# Designing a minibinder against ApaG

The site on the protein ApaG poses a mixed chemical problem. Its β-strands expose hydrophobic side chains beside backbone groups and an arginine, while glutamines and charged residues line one side. A binder has to cover the greasy surface and also compensate the polar groups for any water it displaces.

ApaG sequence: MSALDNSIRVEVKTEYIEQQSSPEDEKYLFSYTITIINLGEQAAKLETRHWIITDANGKTSEVQGAGVVGETPTIPPNTAYQYTSGTVLDTPFGIMYGTYGMVSESGEHFNAIIKPFRLATPGLLH

Starting minibinder, 66 residues: MLDYYASKDKEEALNYLLKLIEKFKPEKIKVIGDIIFLYRGNDQYLIVFKYDKKKKEWYVRGYPLH

Structure prediction before any mutation:
């Protein structure tokens, strides 16, 4: 594990999108806004994403792809990159986690860790 | 910026929906109720096409997924 793995901080804010969900069809739309903060001394380019998504039935989905929202941003030191995307679960709650594949300006490949976060409809929060 | 369009005229909202589909160039489309999933390789896009009873308008709203 390189020091570069700890140079990127990932923060997540989620929202249940009620008007675009369909509980009758067991489709629950959540948005997530990701803030990727570069605390290191080198610029880092986001090249790939890897998501693991688990719903309340234990069904797991895996997504891997290039970039995020059609971009492969380079994030300078002491700056952040923010984007919003979403997912549709078959249950009113679930968990997401994963990694971003990064490349430093010196050419080193490393992962930025996305810690597990919950997706839940408001009715489940008491 | 989210893709969004609303109109009292259903045909205008439908034309916007079709433009989103043409722009994304999906390899596969799946429809569940008011929800339209577009797939292209490892990329996914969501479109919702619904009538808003309060505003009396048809709307189309798009989100990139994952």
């Amino acid at each position: 594990m390189s020091a570069l793995d700890n140079s990127i901080r990932v923060e997540v804010k989620t929202e249940y999108i009620e008007q675009q969900s369909s509980p009758e069809d067991e489709k629950y739309l959540f948005s997530y806004t990701i803030t990727i903060i570069n605390l290191g001394e080198q610029a880092a380019k986001l090249e790939t994403r890897h998501w693991i998504i688990t719903d309340a039935n234990g069904k797991t989905s895996e997504v891997q792809g290039a970039g995020v929202v059609g971009e492969t941003p380079t994030i300078p030191p002491n700056t952040a990159y923010q984007y919003t995307s979403g997912t549709v679960l078959d249950t009113p709650f679930g968990i997401m986690y994963g990694t971003y594949g990064m490349v430093s300006e010196s050419g080193e490949h490393f992962n930025a860790i996305i810690k597990p976060f919950r997706l839940a409809t408001p009715g489940l929060l008491h | 910026m989210l893709d969004y369009y609303a109109s009292k005229d259903k045909e205008e909202a439908l034309n916007y929906l079709l433009k989103l589909i043409e722009k994304f160039k999906p390899e596969k489309i799946k429809v569940i109720g008011d929800i339209i999933f577009l797939y292209r390789g490892n990329d996914q896009y969501l479109i919702v096409f619904k009538y808003d009873k309060k505003k009396k308008e048809w709307y189309v709203r798009g989100y990139p997924l994952h």

All structures and binding changes described here are predictions from a computational model, not experimental observations. Each mutant is made from, and compared with, the current lead, initially the starting design. Residues belong to the binder unless identified as the target's.

## L65F

Problem: Leu65, in the binder's C-terminal tail, rests against target Gly86 and Thr87. What does phenylalanine do here?

Solution: The modelled interaction gets much weaker, and no reliable binding pose emerges. The rigid ring may not fit the space that leucine occupies. Leu65 stays.

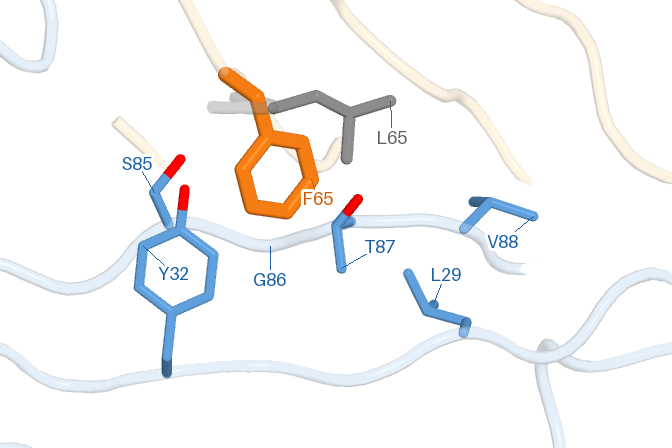
L65F overlaid on the earlier design's pose near target Gly86, Thr87 and Val88, with the old side chain gray, the new one orange and target residues blue. These views use one predicted model apiece and draw its polar contacts as dashes; the text counts only contacts that most of the models share.

## G33Y

Problem: Gly33 sits in a loop, just grazing target Asp25. How does tyrosine fare?

Solution: The mutant is less likely to bind, by the model, which cannot place it with confidence. The loop may need glycine's small size or backbone freedom, and the lead is unchanged.

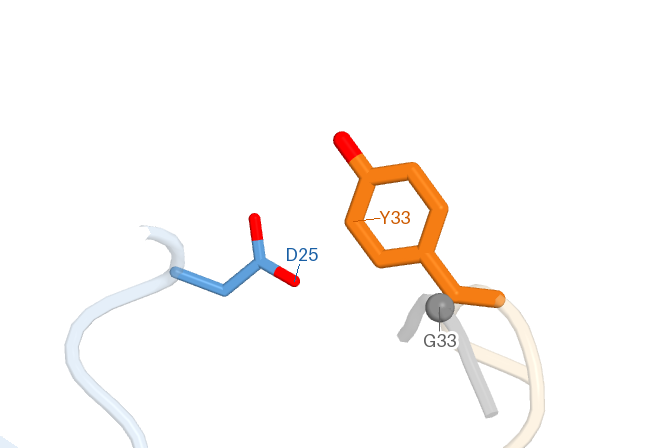
G33Y beside target Asp25.

## H66I

Problem: The terminal His66 hydrogen-bonds to target Tyr32, Arg49, Ser85, Gly86 and Thr87, mostly through its backbone, and touches target Ile53 and Val63. What follows from isoleucine?

Solution: The substitution is predicted to be strongly deleterious and is dropped. No dependable pose is found. Isoleucine lacks a polar side chain, and its β-branch may crowd the backbone's hydrogen bonds.

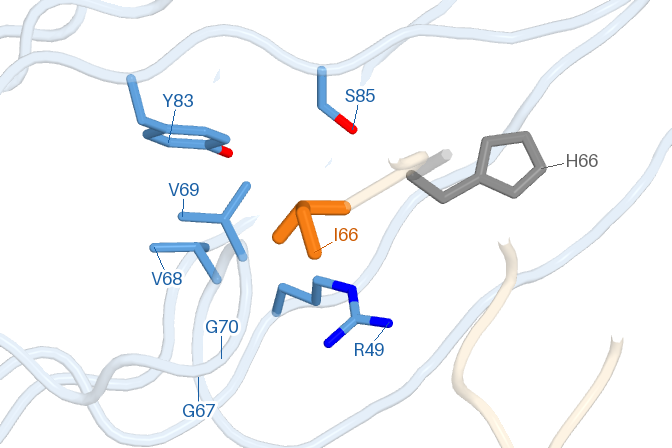
H66I overlaid on the earlier pose, near target Arg49, Val69 and Ser85.

## Y63G

Problem: Tyr63, on strand 5, lies against target Gln20 and Leu29. What happens with glycine?

Solution: This mutant is predicted to bind far more weakly, and its placement is uncertain. Glycine removes the aromatic surface and favors strands poorly, so both packing and backbone order probably suffer. Tyr63 is retained.

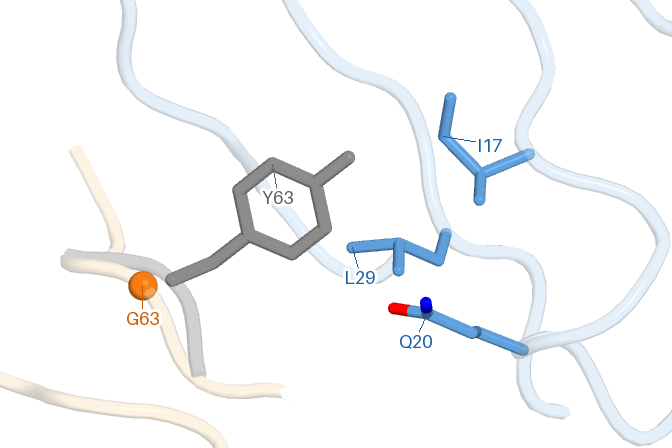
Y63G overlaid on the earlier pose, with target Ile17, Gln20 and Leu29.

## D43P

Problem: Asp43, on strand 4, forms a salt bridge with target Arg49. How does proline compare?

Solution: Binding becomes much less likely, by the model, so Asp43 stays. There is no trustworthy pose to inspect. Besides removing the charge, proline restricts the backbone and lacks an amide hydrogen, which may distort the strand.

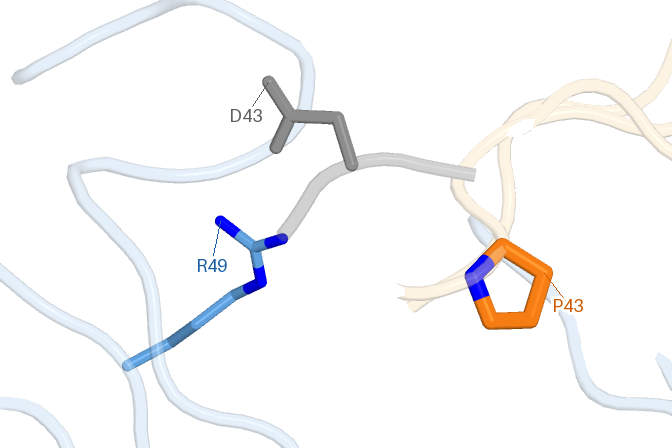
D43P overlaid on the earlier pose, beside target Arg49.

## R61A

Problem: Arg61, on strand 5, leans on target Gln20. What is the effect of alanine?

Solution: The modelled interaction gets stronger, and this mutant becomes the current lead. Ala61 hardly reaches target Gln20, but Tyr59 and Tyr63 now hydrogen-bond to that glutamine, and Tyr59 also packs against it. The long arginine may have been obstructing its neighbors.

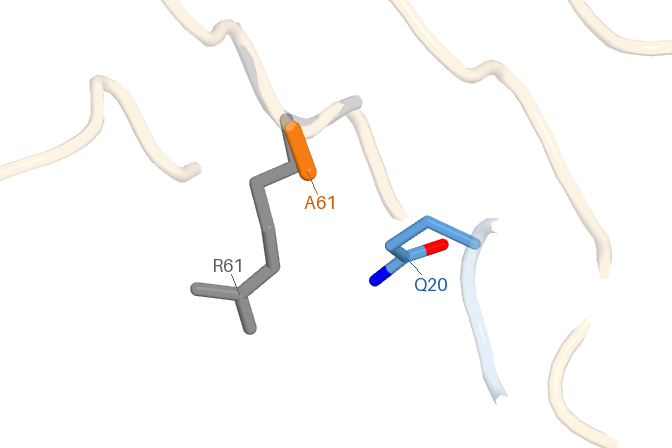
R61A beside target Gln20.

## K53E

Problem: Lys53 lies in a loop without lasting target contact. Does reversing its charge matter?

Solution: The substitution is predicted to be neutral and is not kept. Glutamate finds no steady partner either, presumably because this position faces solvent.

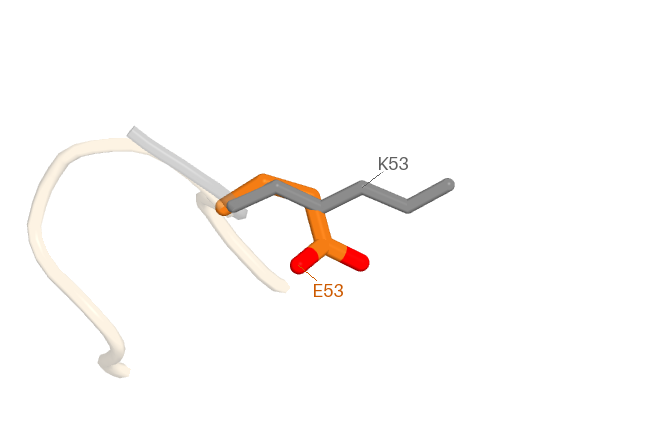
K53E, with no target residue close enough to draw.

## I32H/V48Q

Problem: Ile32 on strand 2 touches target Asp25 and Lys27, while Val48 on strand 4 meets target Gln20. What do histidine and glutamine do in their places?

Solution: The pair is predicted to bind more weakly and is set aside. Contacts with target Lys27 and Gln20 persist, and His66 gains one with target Ile53. However, Leu46 leaves target Leu29, and Lys50 and Tyr59 lose their hydrogen bonds to the target. Replacing two β-branched residues may shift the sheet, though neither substitution can be blamed alone.

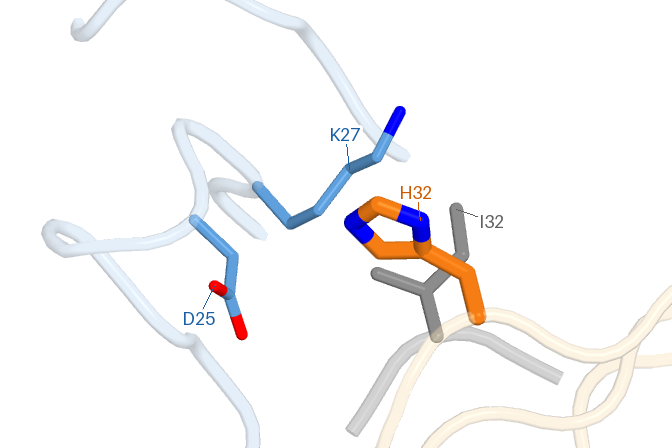
I32H with target Asp25 and Lys27.

## H66A

Problem: In the current lead, His66 packs against target Val63 and Thr87 amid hydrogen bonds that now also reach target Trp51. What does alanine change?

Solution: The modelled interaction gets weaker, so His66 remains. Ala66 keeps the backbone bond to target Gly86 and touches target Tyr32 and Trp51, but the position's other hydrogen bonds vanish. Leu46 also loses target Leu29, and Tyr59 its bond to target Gln20. Alanine seems to fit without anchoring the terminus as histidine does.

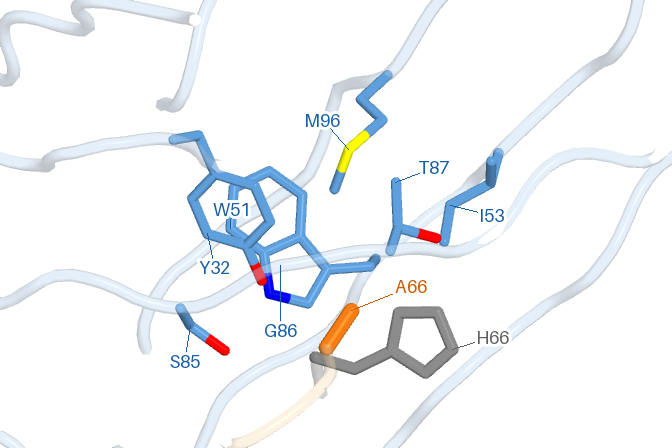
H66A among target Tyr32, Trp51, Gly86 and Thr87.

## I35M

Problem: Ile35, on strand 3, contacts target Lys27. How does methionine perform?

Solution: The mutant is predicted to bind much more tightly and takes over as the current lead. Met35 touches both Lys27 and Val88 of the target, although Ile32 loses target Asp25. The longer, flexible side chain probably reaches hydrophobic surface that isoleucine cannot.

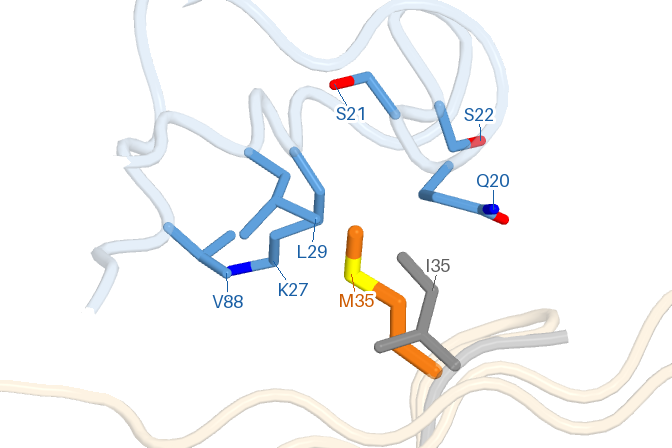
I35M near target Lys27, Leu29 and Val88.

## N42E/D43Q

Problem: Loop residue Asn42 hydrogen-bonds to target Arg49 and Gln64, and Asp43 pairs with that same arginine. What if the negative charge moves from position 43 to 42?

Solution: Predicted binding is about the same, and the lead stands. Gln43 gives up the salt bridge. Glu42 keeps its backbone bond to target Arg49 and bonds to the backbone of target Ala66 instead of Gln64. Either the changes offset each other or the salt bridge contributes little.

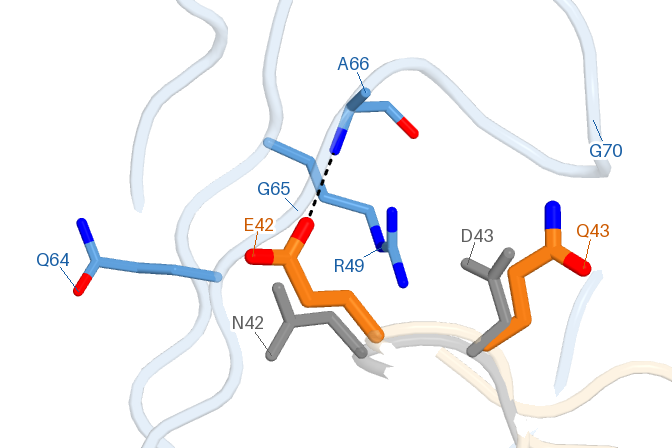
N42E/D43Q with target Arg49, Gln64, Gly65 and Ala66.

## D52G

Problem: Asp52, on strand 4, only brushes target Gln19. What comes of glycine?

Solution: The modelled interaction is essentially unchanged, and the substitution is not carried forward. Gly52 makes no persistent contact, suggesting that the original one matters little.

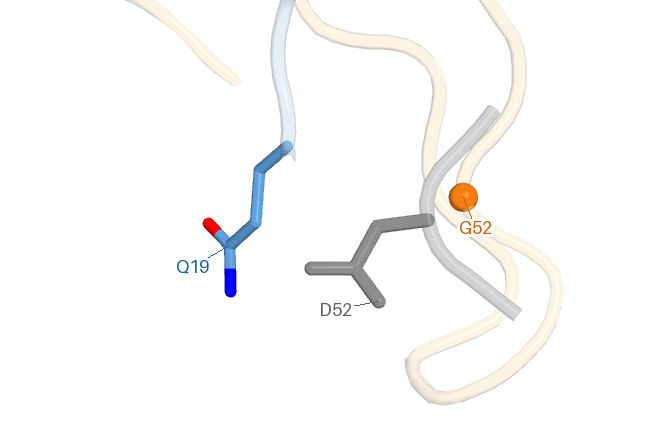
D52G near target Gln19.

## K50E

Problem: Lys50, on strand 4, hydrogen-bonds to the backbone of target Gln19. What does charge reversal do here?

Solution: It is predicted to be highly deleterious, so Lys50 stays. Glu50 scarcely meets target Gln19. Lysine can donate a hydrogen bond to a backbone carbonyl and glutamate cannot, which plausibly explains the loss.

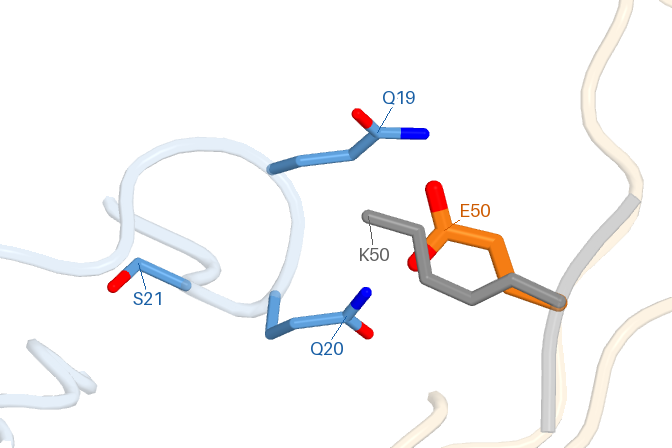
K50E with target Gln19, Gln20 and Ser21.

## K50I/H66F

Problem: Lys50 bonds to target Gln19, and His66 to the target's Gly86, Thr87 and nearby residues. How do two hydrophobic replacements fare?

Solution: By the model, this mutant is far less likely to bind, and it is dropped. No convincing pose appears. Neither new side chain can form the original hydrogen bonds, a likely cause, but their separate effects are unknown.

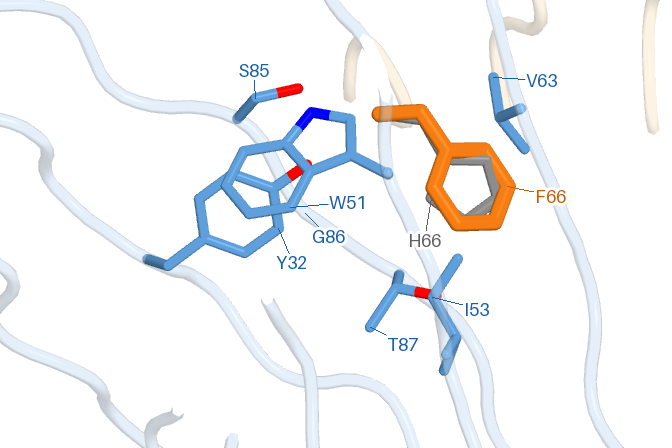
H66F among target Tyr32, Trp51, Val63 and Thr87.

## I32V/Y59E

Problem: Ile32 touches target Lys27, and Tyr59 on strand 5 packs against and hydrogen-bonds to target Gln20. What do valine and glutamate bring?

Solution: The pair is predicted to be beneficial, and both enter the current lead. Val32 still touches target Lys27, while Glu59 bonds to target Gln19 and Gln20. Lys50 adds packing against target Gln19, and Tyr63 loses its bond to target Gln20. A carboxylate accepting bonds from both glutamines is a plausible reason, but neither substitution is tested alone.

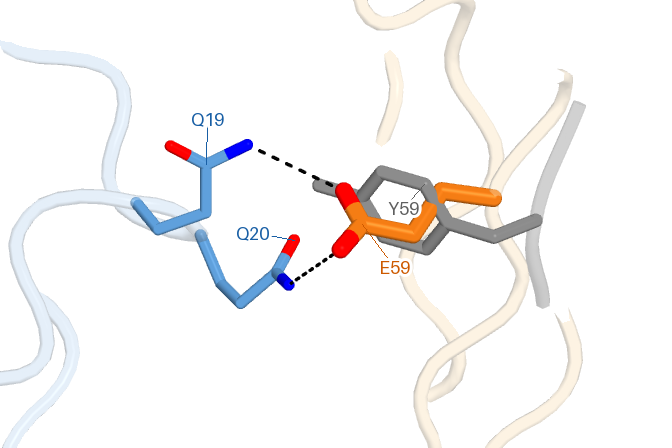
Y59E with target Gln19 and Gln20.

## K50T/E59M

Problem: Lys50 and Glu59 both hydrogen-bond to target Gln19, and Glu59 also to target Gln20. What happens with threonine and methionine?

Solution: The modelled interaction gets weaker, leaving the lead in place. Thr50 has no stable contact, and Met59 merely rests against target Gln20. Ala61 loses touch with target Gln20, and Tyr63 with target Ile17. The missing hydrogen bonds probably matter, though the cost cannot be divided between the substitutions.

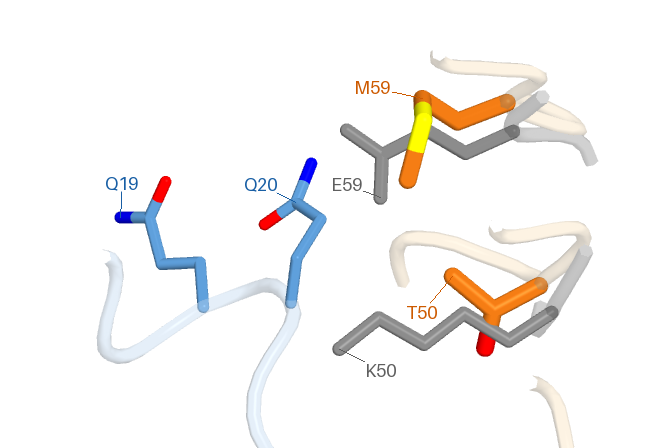
K50T/E59M with target Gln19 and Gln20.

## L65K

Problem: Leu65 now lies across target Gly86, Thr87 and Val88. How does lysine compare?

Solution: Far weaker binding is predicted, with no reliable pose, and leucine is kept. Burying a charge beside target Val88 would probably cost hydration that nothing repays.

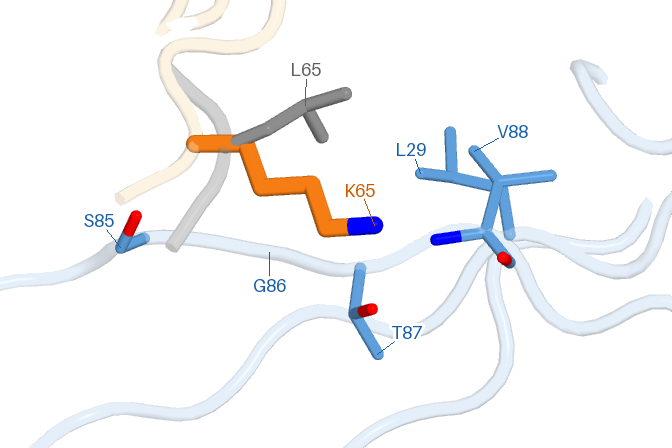
L65K overlaid on the earlier pose, near target Leu29, Gly86, Thr87 and Val88.

## P64T

Problem: Pro64, on strand 5, touches target Val69, and its backbone bonds to target Ser85 and Gly86. What does threonine do?

Solution: The substitution is predicted to be deleterious and is not adopted. Thr64 preserves those contacts, so they do not explain the result. Elsewhere, Asn42 loses target Gly65, Ala61 loses target Gln20, and Glu59 no longer bonds to target Gln19. Proline's rigidity may help align the wider interface.

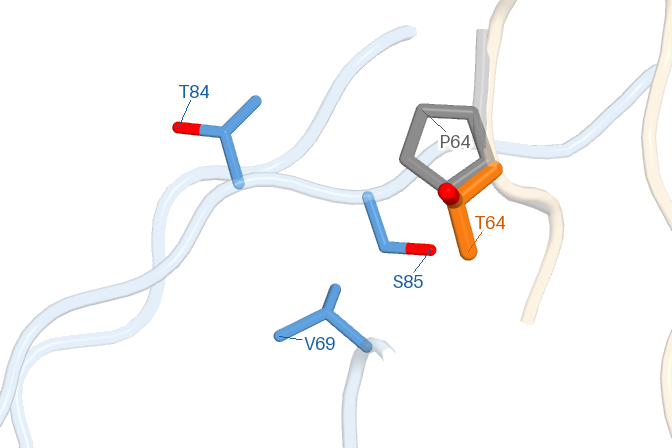
P64T with target Val69, Thr84 and Ser85.

## L65N

Problem: Leu65 covers target Gly86, Thr87 and Val88. What follows from asparagine, similar in size but polar?

Solution: The mutant is much less likely to bind, by the model, and the lead holds. Asn65 only skims that surface. Pro64 gains packing against target Ser85, but Tyr63 loses target Ile17 and His66 its bond to target Tyr32. Taken with phenylalanine and lysine, this suggests that both leucine's shape and its hydrophobicity count.

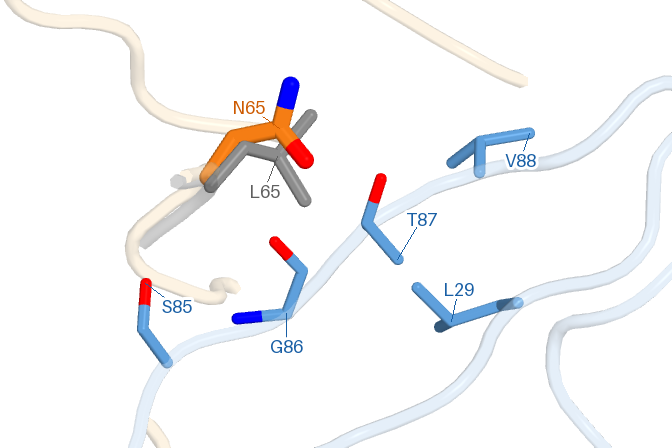
L65N near target Ser85, Gly86, Thr87 and Val88.

## R61A/I35M/I32V/Y59E

The best design of the series carries these four substitutions. It is predicted to bind much more tightly than the start, with a confidently modelled interface.

Final sequence: MLDYYASKDKEEALNYLLKLIEKFKPEKIKVVGDMIFLYRGNDQYLIVFKYDKKKKEWEVAGYPLH

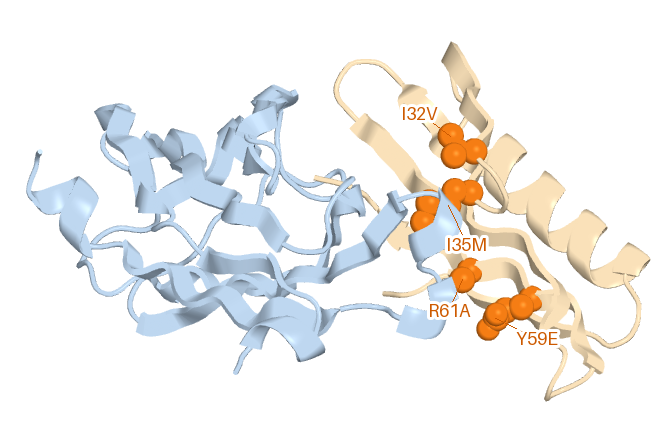
The final complex, with ApaG pale blue, the binder pale orange and side chains that differ from the start as orange spheres.

## What ApaG wants from a binder

The predictions favor a C-terminal segment whose backbone pairs with the target strand at Gly86. Its preferred side chains are an aromatic Tyr63, a rigid Pro64, an aliphatic Leu65 and a His66 that both packs and hydrogen-bonds. Every mutant altering this segment is predicted to bind more weakly.

Over target Leu29 and Val88, the favored design places hydrophobic Met35, Phe37 and Leu46, with direct support for methionine's longer reach. Around target Gln19 and Gln20, the predictions favor a hydrogen-bond donor at Lys50, a small residue at 61 and probably an acceptor at Glu59, which is assessed only alongside Val32. Positions 52 and 53 tolerate the substitutions tried, as does the 42/43 pair when its charge is moved.

The predictions argue against proline at 43, tyrosine at 33, glutamate at 50, glycine at 63, polar replacements at 32 and 48 together, and aromatic, charged or polar side chains at 65.